# Fitting a Minibinder to XisI

The chosen site on the XisI protein of Cyanophyceae poses a problem of mixed chemistry. Aromatic and aliphatic side chains lie among acidic groups, amides and exposed backbone. A binder must cover the nonpolar patches while compensating each polar group it takes out of water.

The target sequence is: MDRLEQYRTEICTVFNQYLKDLPSKEQNETIAICDEKTDNYLLMNVGWNGYQRQHGIFFHLRIIEEKIHIEWNGTEEIVENLIEQGIPESAFIPAFRHPDFRAELAIV

The starting design, an 84-residue minibinder, is: SLLQKRQLKSITNMITKEIAAFKNKKLDKKILKVIVQDLKYRKQQLKQLVGLNDKQIKKIILDVFKYVGFPEKDAKKIIKKVFQ

Predicted structure:
Amino acid sequence: MDRLEQYRTEICTVFNQYLKDLPSKEQNETIAICDEKTDNYLLMNVGWNGYQRQHGIFFHLRIIEEKIHIEWNGTEEIVENLIEQGIPESAFIPAFRHPDFRAELAIV
Amino acid sequence: SLLQKRQLKSITNMITKEIAAFKNKKLDKKILKVIVQDLKYRKQQLKQLVGLNDKQIKKIILDVFKYVGFPEKDAKKIIKKVFQ
């Protein structure tokens, strides 16, 4: 399995495990969207908290040139688990930060 | 919800790590821009994902500055820029 296919597989595996660890009986649904065609990987919330609408993407990864761009990191668990599975920390780009400021902080 | 509680904990942990990373750095113009940009990003996340208002978010960030032992004068300068 080449590196690109390894990243795709591991991202979707970690997403599915994250979903399994969530409560299944709330009014909210967490949806994993794995689109290998564009290499966009999303976790989003859809539902209700009381009468308040819950709808939004809370985690977003992109694979660009064999790097994993963190576009939105509303949870630290996904990246931590990907690193634990063997993806090196150097494979991640903190894309939620302006390029000029990325060297100053950790990738999450 | 349980998801919102997990998101609050996770985002707060990331804020703590970000503030701690700058504790011993001289607060020059570039470093100020970096931490202010990061905390504005976290403010947006707390509003969007957890549903907190500015007062609640300001308290969380202030509590983190205090927990980390960040210099109070610099913390107030940063907070002023994040919530202006």

All structures and binding effects here are computed rather than measured. The binder meets the target mainly through its first two helices. Each mutant is made from the running best, initially the starting design, and replaces it only if predicted to bind better. Mutations always refer to the binder.

## 1. Q37H

Gln37, in helix 2, rests against the target's Phe101. Following Q37H, the binder is predicted to bind more tightly. Histidine keeps that contact and adds a hydrogen bond to the backbone of the target's His98. A flat ring with polar nitrogens can serve both neighbors, which may explain the gain. Q37H is carried forward.

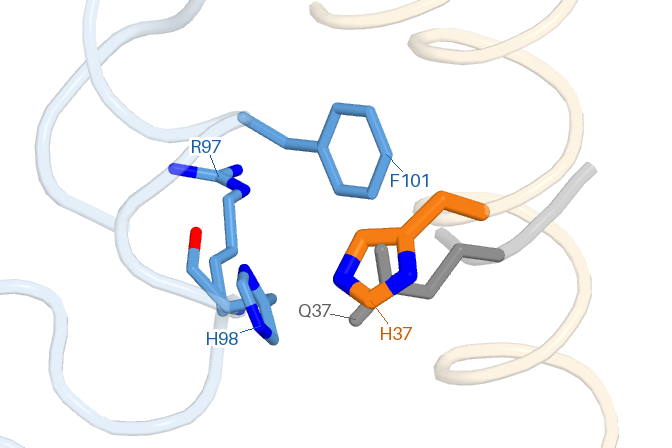
Q37H near the target's Arg97, His98 and Phe101, with the old side chain gray, the new one orange and target residues blue. Here and below, any dashes link polar atoms that lie close in one sampled model; a bond that most other predictions lack is treated as absent in the text.

## 2. Q7N/S10T/Q45T

In helix 1, Gln7 grazes the target's Phe58 and Gly74, and Ser10 hydrogen-bonds to the backbone of its Glu76. In helix 2, Gln45 lies against the target's Trp72 and bonds to its Asn73. Carrying Q7N/S10T/Q45T, the binder is greatly impaired in predicted binding. No reliable pose emerges, so neither the new contacts nor the responsible mutation can be identified.

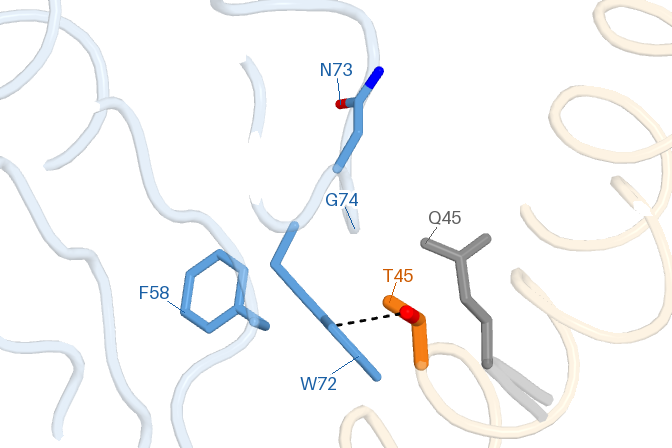
Q45T with the target's Phe58, Trp72, Asn73 and Gly74.

## 3. Y41E

Tyr41, in helix 2, sits against the target's Trp72 and Phe96 and hydrogen-bonds to the side chain and backbone of its Asn73. The prediction flags Y41E as a large affinity loss. Glutamate keeps only the Trp72 contact, and the pose shifts. Tyrosine probably fits because it offers both a ring for aromatic neighbors and a hydroxyl that can donate a hydrogen bond.

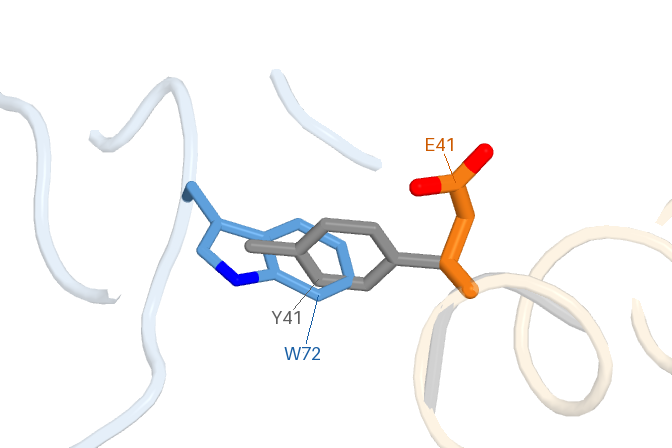
Y41E beside the target's Trp72, with the old binder superimposed on the new pose.

## 4. D38N

Asp38, in helix 2, forms a salt bridge with the target's Arg97 and touches its Leu105. Following D38N, the target is expected to be bound better than by the running best. Asparagine hydrogen-bonds to Arg97 and stays against Leu105. A neutral amide may be cheaper to bury beside a leucine, particularly as the binder's Glu18 already offers Arg97 a countercharge. D38N is carried forward.

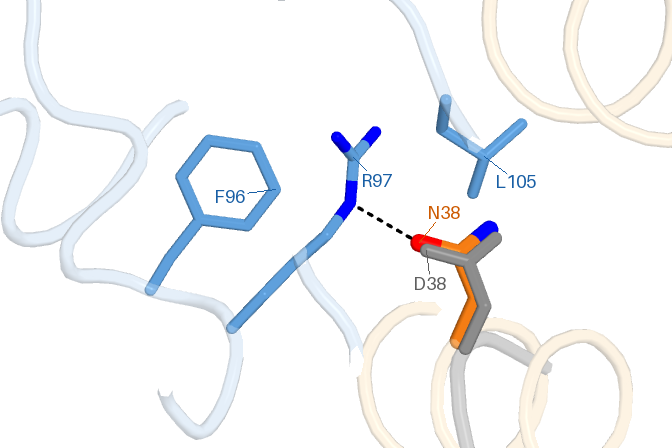
D38N with the target's Phe96, Arg97 and Leu105.

## 5. H37Q/L49I/V50W

In helix 2, His37 contacts the target's His98 and Phe101, Leu49 meets its Phe58, and Val50 has no lasting partner. Following H37Q/L49I/V50W, the binder is predicted to bind more tightly.

The restored Gln37 keeps only Phe101. Ile49 and Trp50 both lie against Phe58, and the backbone of Trp50 bonds to the target's Gln54. The binder's Leu3 also trades the target's Asn45 for Leu22, Asn28 and Glu29. Fuller coverage of Phe58 is a plausible cause, but no single mutation can be credited. All three are carried forward, undoing Q37H.

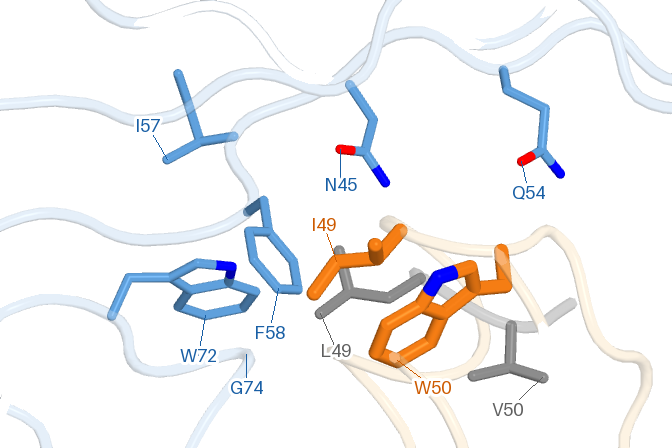
L49I/V50W with the target's Asn45, Gln54, Ile57, Phe58, Trp72 and Gly74.

## 6. Q48H

Gln48, in helix 2, only brushes the target's His55 and Trp72. Carrying Q48H, the binder is strongly impaired in modelled binding. A backbone-to-backbone hydrogen bond forms with His55, but the binder's Leu2 and Leu3 lose their backbone bonds to the target's Glu26. The local gain may come at the expense of how helix 1 is seated.

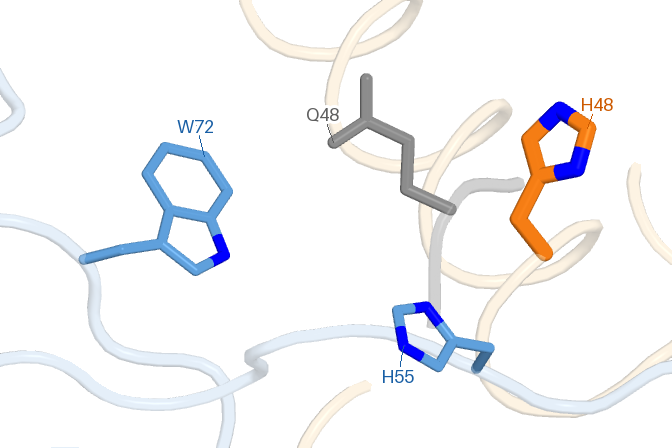
Q48H beside the target's His55 and Trp72.

## 7. I49A

Ile49, late in helix 2, leans on the target's Phe58. I49A is flagged for a large loss of predicted affinity. Position 49 gains a backbone hydrogen bond to the target's Asn45 but leaves Phe58, and the bonds to the target's Glu26 disappear. A methyl group is probably too small to cover a ring that both leucine and isoleucine reach.

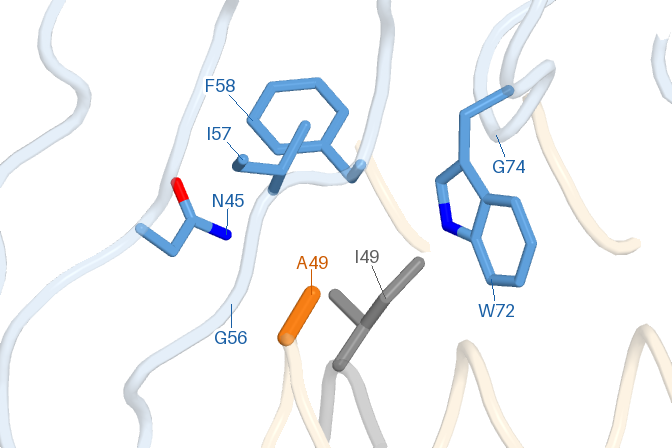
I49A with the target's Asn45, Gly56, Ile57, Phe58, Trp72 and Gly74.

## 8. Q7Y

In the running best, Gln7 of helix 1 hydrogen-bonds to the target's Tyr18, Thr30 and Asn45 and touches its Phe58. Following Q7Y, the target is expected to be bound less well. Tyrosine contacts the target's Tyr18, Phe58 and Thr75, but of the original hydrogen-bond partners keeps only Thr30. Added ring surface apparently cannot replace an amide that both donates and accepts in this polar pocket.

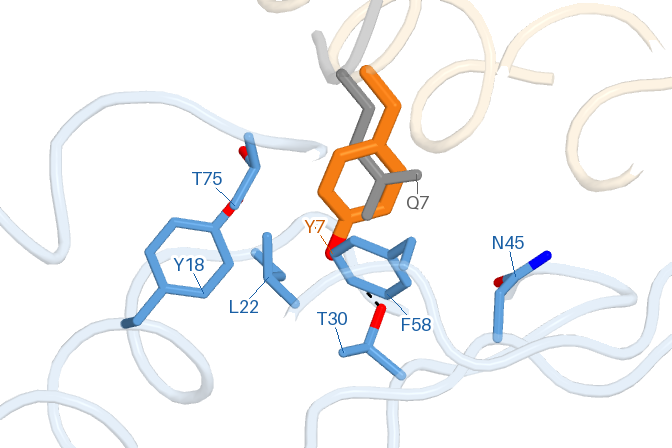
Q7Y among the target's Tyr18, Leu22, Thr30, Asn45, Phe58 and Thr75.

## 9. Q44Y

Gln44, in helix 2, lies along the target's Trp72. Following Q44Y, the binder is predicted to bind much less tightly. Tyrosine finds no persistent partner, and the binder's Gln4 loses its bond to the target's Asn49. Two aromatic rings pair well only when geometry allows, and this position seems not to provide it.

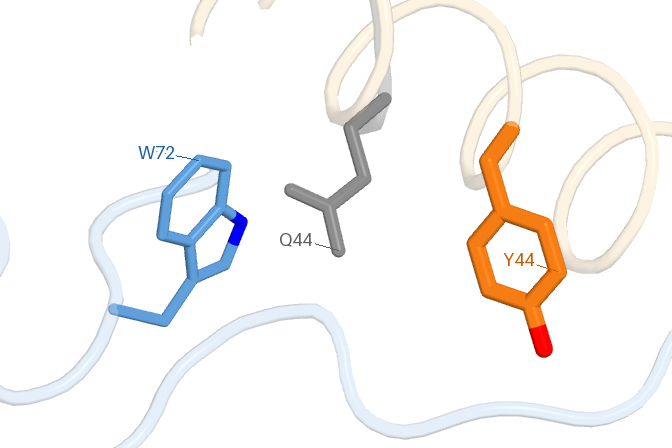
Q44Y beside the target's Trp72.

## 10. R6E

Arg6, in helix 1, touches the target's Leu22 and forms a salt bridge with its Glu77. Carrying R6E, the binder is impaired in predicted binding. Glutamate holds neither partner, and the nearby bonds to the target's Glu26 are lost. Arginine likely suits this spot because its long stem reaches the leucine while its positive tip complements the acid.

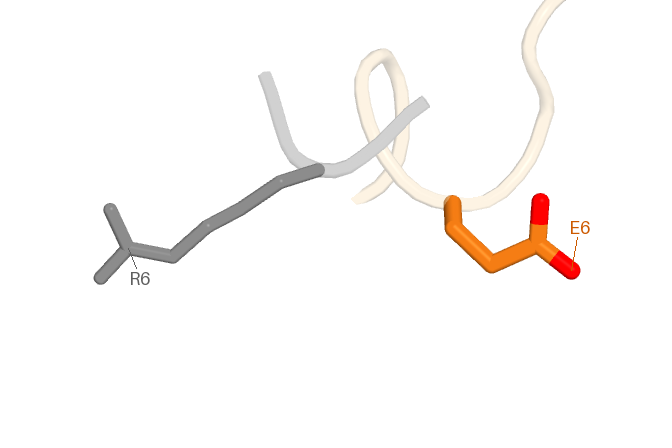
R6E with the old binder superimposed on the new pose and no target residue near enough to be drawn.

## 11. S1G

Ser1, just ahead of helix 1, makes glancing contact with the target's Glu26 and Asn49. The prediction flags S1G as an affinity loss. Glycine still skims Glu26, while farther along, the binder's Asn13 loses its bond to the target's Glu76. The contacts offer no clear explanation, though glycine might loosen the start of the helix.

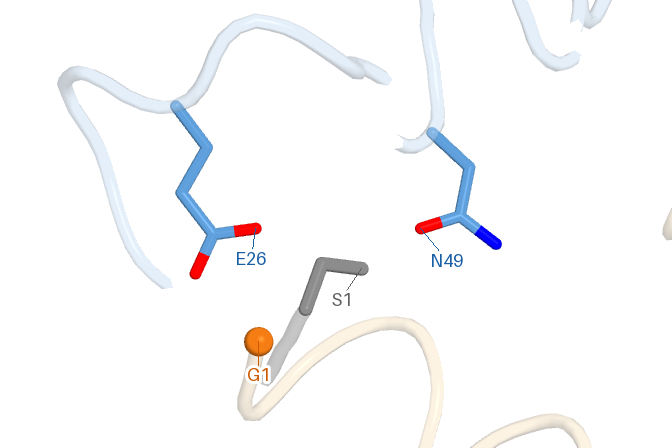
S1G near the target's Glu26 and Asn49.

## 12. L3R/E18H/Y41R

In helix 1, Leu3 nestles among the target's Leu22, Asn28 and Glu29 and bonds through its backbone to Glu26, while Glu18 pairs with the target's Arg97 and touches Leu105. Tyr41 occupies the target's Trp72, Asn73 and Phe96 patch. Following L3R/E18H/Y41R, the target is expected to be bound far worse than by the running best. No trustworthy pose results. Losing Tyr41 could suffice, judging from Y41E, but the three effects cannot be separated.

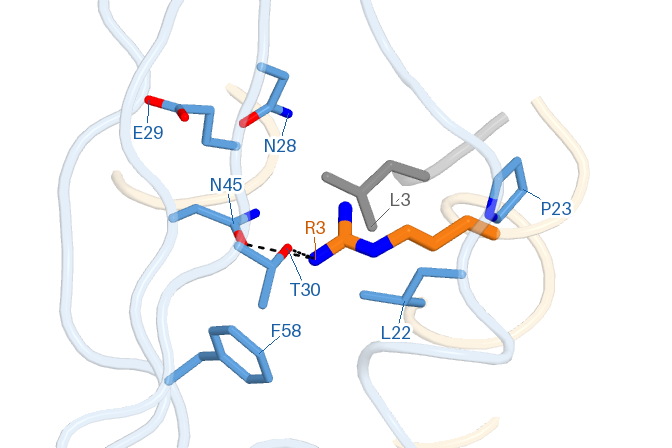
L3R with the target's Leu22, Pro23, Asn28, Glu29, Thr30, Asn45 and Phe58.

## 13. Q44L

Gln44 has the target's Trp72 as its partner on helix 2. Following Q44L, the binder is predicted to bind far less tightly. Leucine, like tyrosine, fails to keep hold of Trp72, and the binder's Leu3 and Gln4 again lose contacts. Hydrophobicity alone seems insufficient here; the reach of glutamine's flexible chain may matter more.

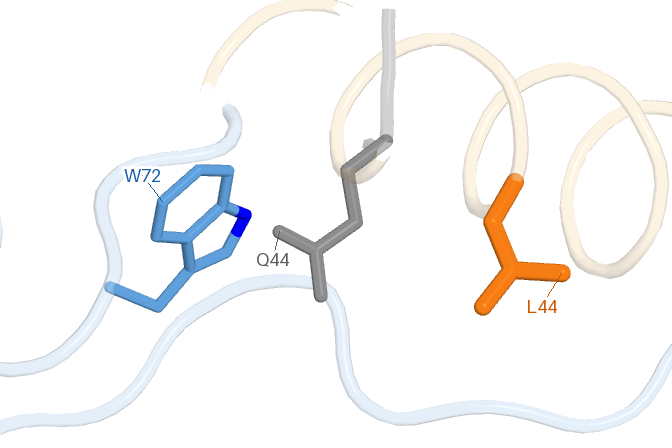
Q44L beside the target's Trp72.

## 14. Q45G

Gln45, in helix 2, rests on the target's Trp72 and hydrogen-bonds to the backbone of its Asn73. Carrying Q45G, the binder is severely impaired in modelled binding. Both interactions vanish with the side chain. Their loss is the likely cause, perhaps compounded by glycine's tendency to destabilize a helix.

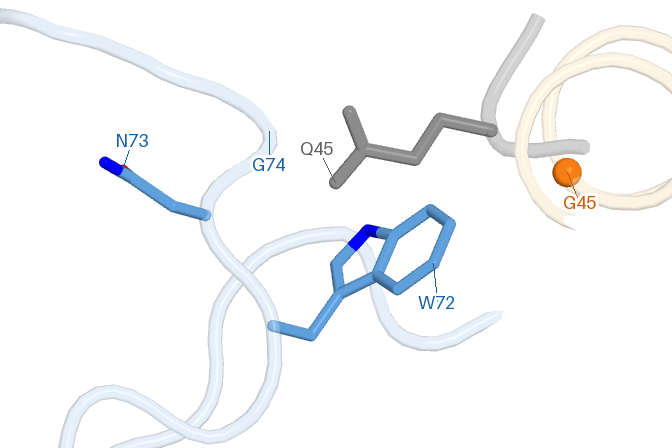
Q45G with the target's Trp72, Asn73 and Gly74.

## 15. A21P

Ala21, in helix 1, lightly touches the target's Leu105. A21P is flagged for a large loss of predicted affinity. Proline makes no lasting contact, and the binder's Ser10 and Lys17 lose polar links to the target's Glu76. Lacking a backbone amide hydrogen, proline probably distorts the helix and displaces residues several turns away.

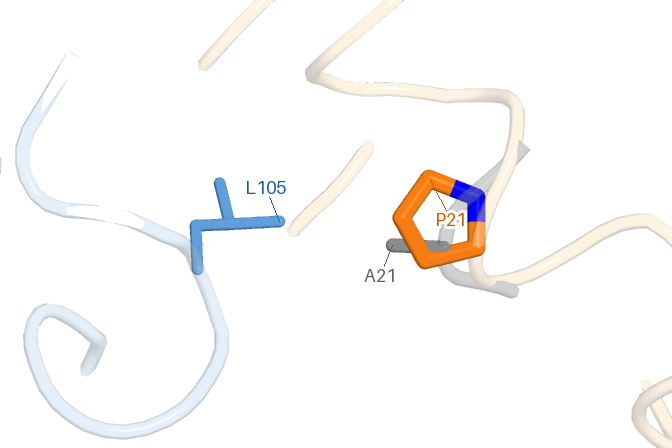
A21P near the target's Leu105.

## 16. L2F/R6H/S10A

Along helix 1, Leu2 contacts the target's Pro23 and Glu26, Arg6 its Leu22 and Glu77, and Ser10 hydrogen-bonds to its Thr75 and Glu76. Following L2F/R6H/S10A, the target is expected to be bound much worse than by the running best. Phe2 preserves leucine's contacts, whereas His6 and Ala10 only graze the surface. The missing salt bridge and hydroxyl are plausible causes, though neither is tested alone here.

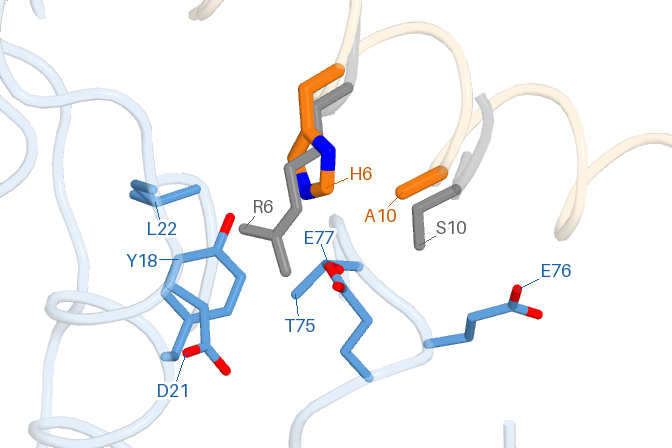
R6H/S10A with the target's Tyr18, Asp21, Leu22, Thr75, Glu76 and Glu77.

## 17. Q7R/I11V/Q45I

Gln7 bonds to the target's Tyr18, Thr30 and Asn45, Ile11 skims its Gly74, and Gln45 engages its Trp72 and Asn73. Following Q7R/I11V/Q45I, the binder is predicted to bind much less tightly. Arg7 retains Tyr18 and Thr30 but loses Asn45 and the target's Phe58, and Val11 remains peripheral. Ile45 touches Trp72 and Gly74 but cannot bond to Asn73. The loss of either amide, or both, may be responsible.

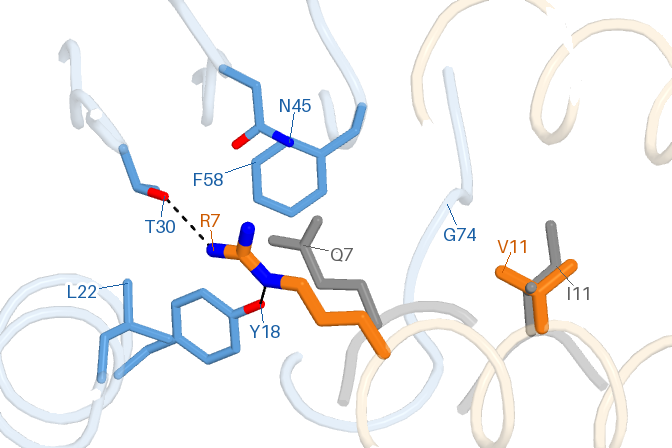
Q7R/I11V with the target's Tyr18, Leu22, Thr30, Asn45, Phe58 and Gly74.

## 18. R6H/Q7I/F22K

In helix 1, Arg6 pairs with the target's Glu77, Gln7 fills the polar pocket by its Tyr18, and Phe22 covers its Glu104 and Leu105. Carrying R6H/Q7I/F22K, the binder is greatly impaired in predicted binding. His6 touches the target's Pro23 and makes a hydrogen bond to Glu77 in place of the salt bridge. Ile7 scarcely reaches Tyr18, and Lys22 bonds to the Glu104 backbone but leaves Leu105. Each gives up something, so the blame cannot be assigned.

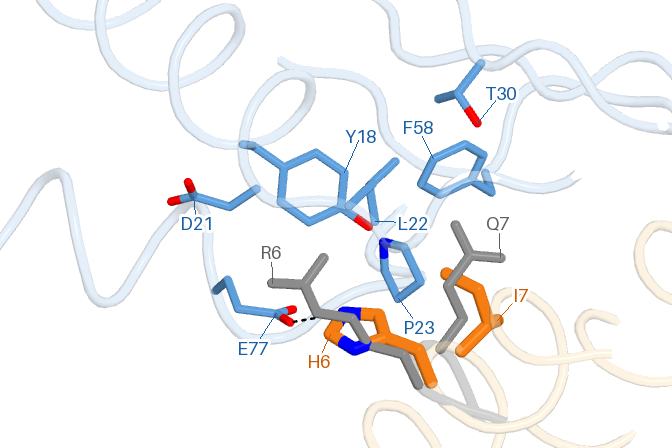
R6H/Q7I with the target's Tyr18, Asp21, Leu22, Pro23, Thr30, Phe58 and Glu77.

## 19. Q7E/K33E/Q44N

Gln7 bonds to the target's Tyr18, Thr30 and Asn45, while in helix 2, Lys33 lies against its Phe101 and Gln44 against its Trp72. The prediction flags Q7E/K33E/Q44N as a large affinity loss. Glu7 bonds to the target's Tyr18 and Thr75 but sits close to the like charge of Glu77. Glu33 and Asn44 have no stable partners. Repulsion and shortened reach may both contribute, though no mutation is isolated.

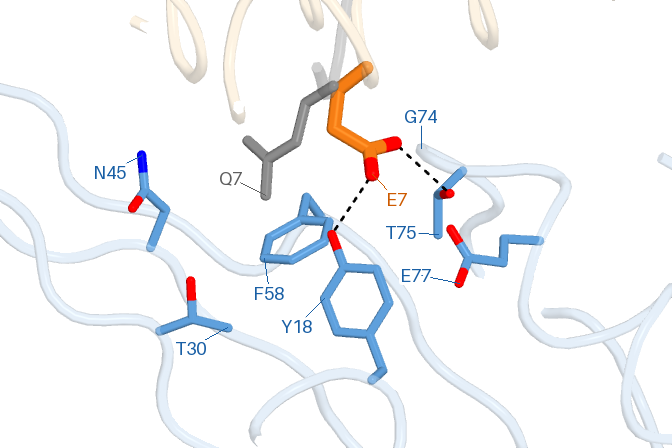
Q7E with the target's Tyr18, Thr30, Asn45, Phe58, Gly74, Thr75 and Glu77.

## What the target asks of a binder

The best design overall is mutant 5, which differs from the start by D38N/L49I/V50W. It has a confidently modelled interface and is predicted to bind far better than the starting design.

Its sequence is: SLLQKRQLKSITNMITKEIAAFKNKKLDKKILKVIVQNLKYRKQQLKQIWGLNDKQIKKIILDVFKYVGFPEKDAKKIIKKVFQ

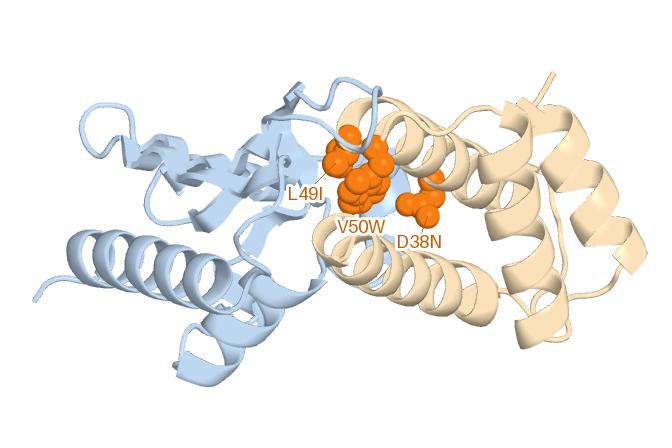
The final complex, with the target pale blue, the binder pale orange and side chains that differ from the start as orange spheres.

On helix 1, the predictions favor arginine at position 6, facing the target's Glu77, and glutamine at 7, where an amide serves the target's Tyr18, Thr30 and Asn45. The binder's Leu3, Ser10, Glu18 and Phe22 also line the interface, but they are changed only in combination, so their individual importance is less certain.

On helix 2, the predictions favor tyrosine at 41 and glutamines at 44 and 45 around the target's Trp72 and Asn73. They prefer a neutral amide to an acid at 38, beside the target's Arg97 and Leu105. The target's Phe58 appears to want a substantial aliphatic side chain at 49, joined in the best design by tryptophan at 50. Either glutamine or histidine at 37 can meet the target's Phe101.

The predictions disfavor acids at 6 and 41, alanine at 49, glycine at 1 and 45, proline at 21, and rings in place of the glutamines at 7, 44 and 48. Many of the mutants predicted to be weaker gain a contact somewhere while loosening the start of helix 1, so a new interaction is best judged by what becomes of the whole interface.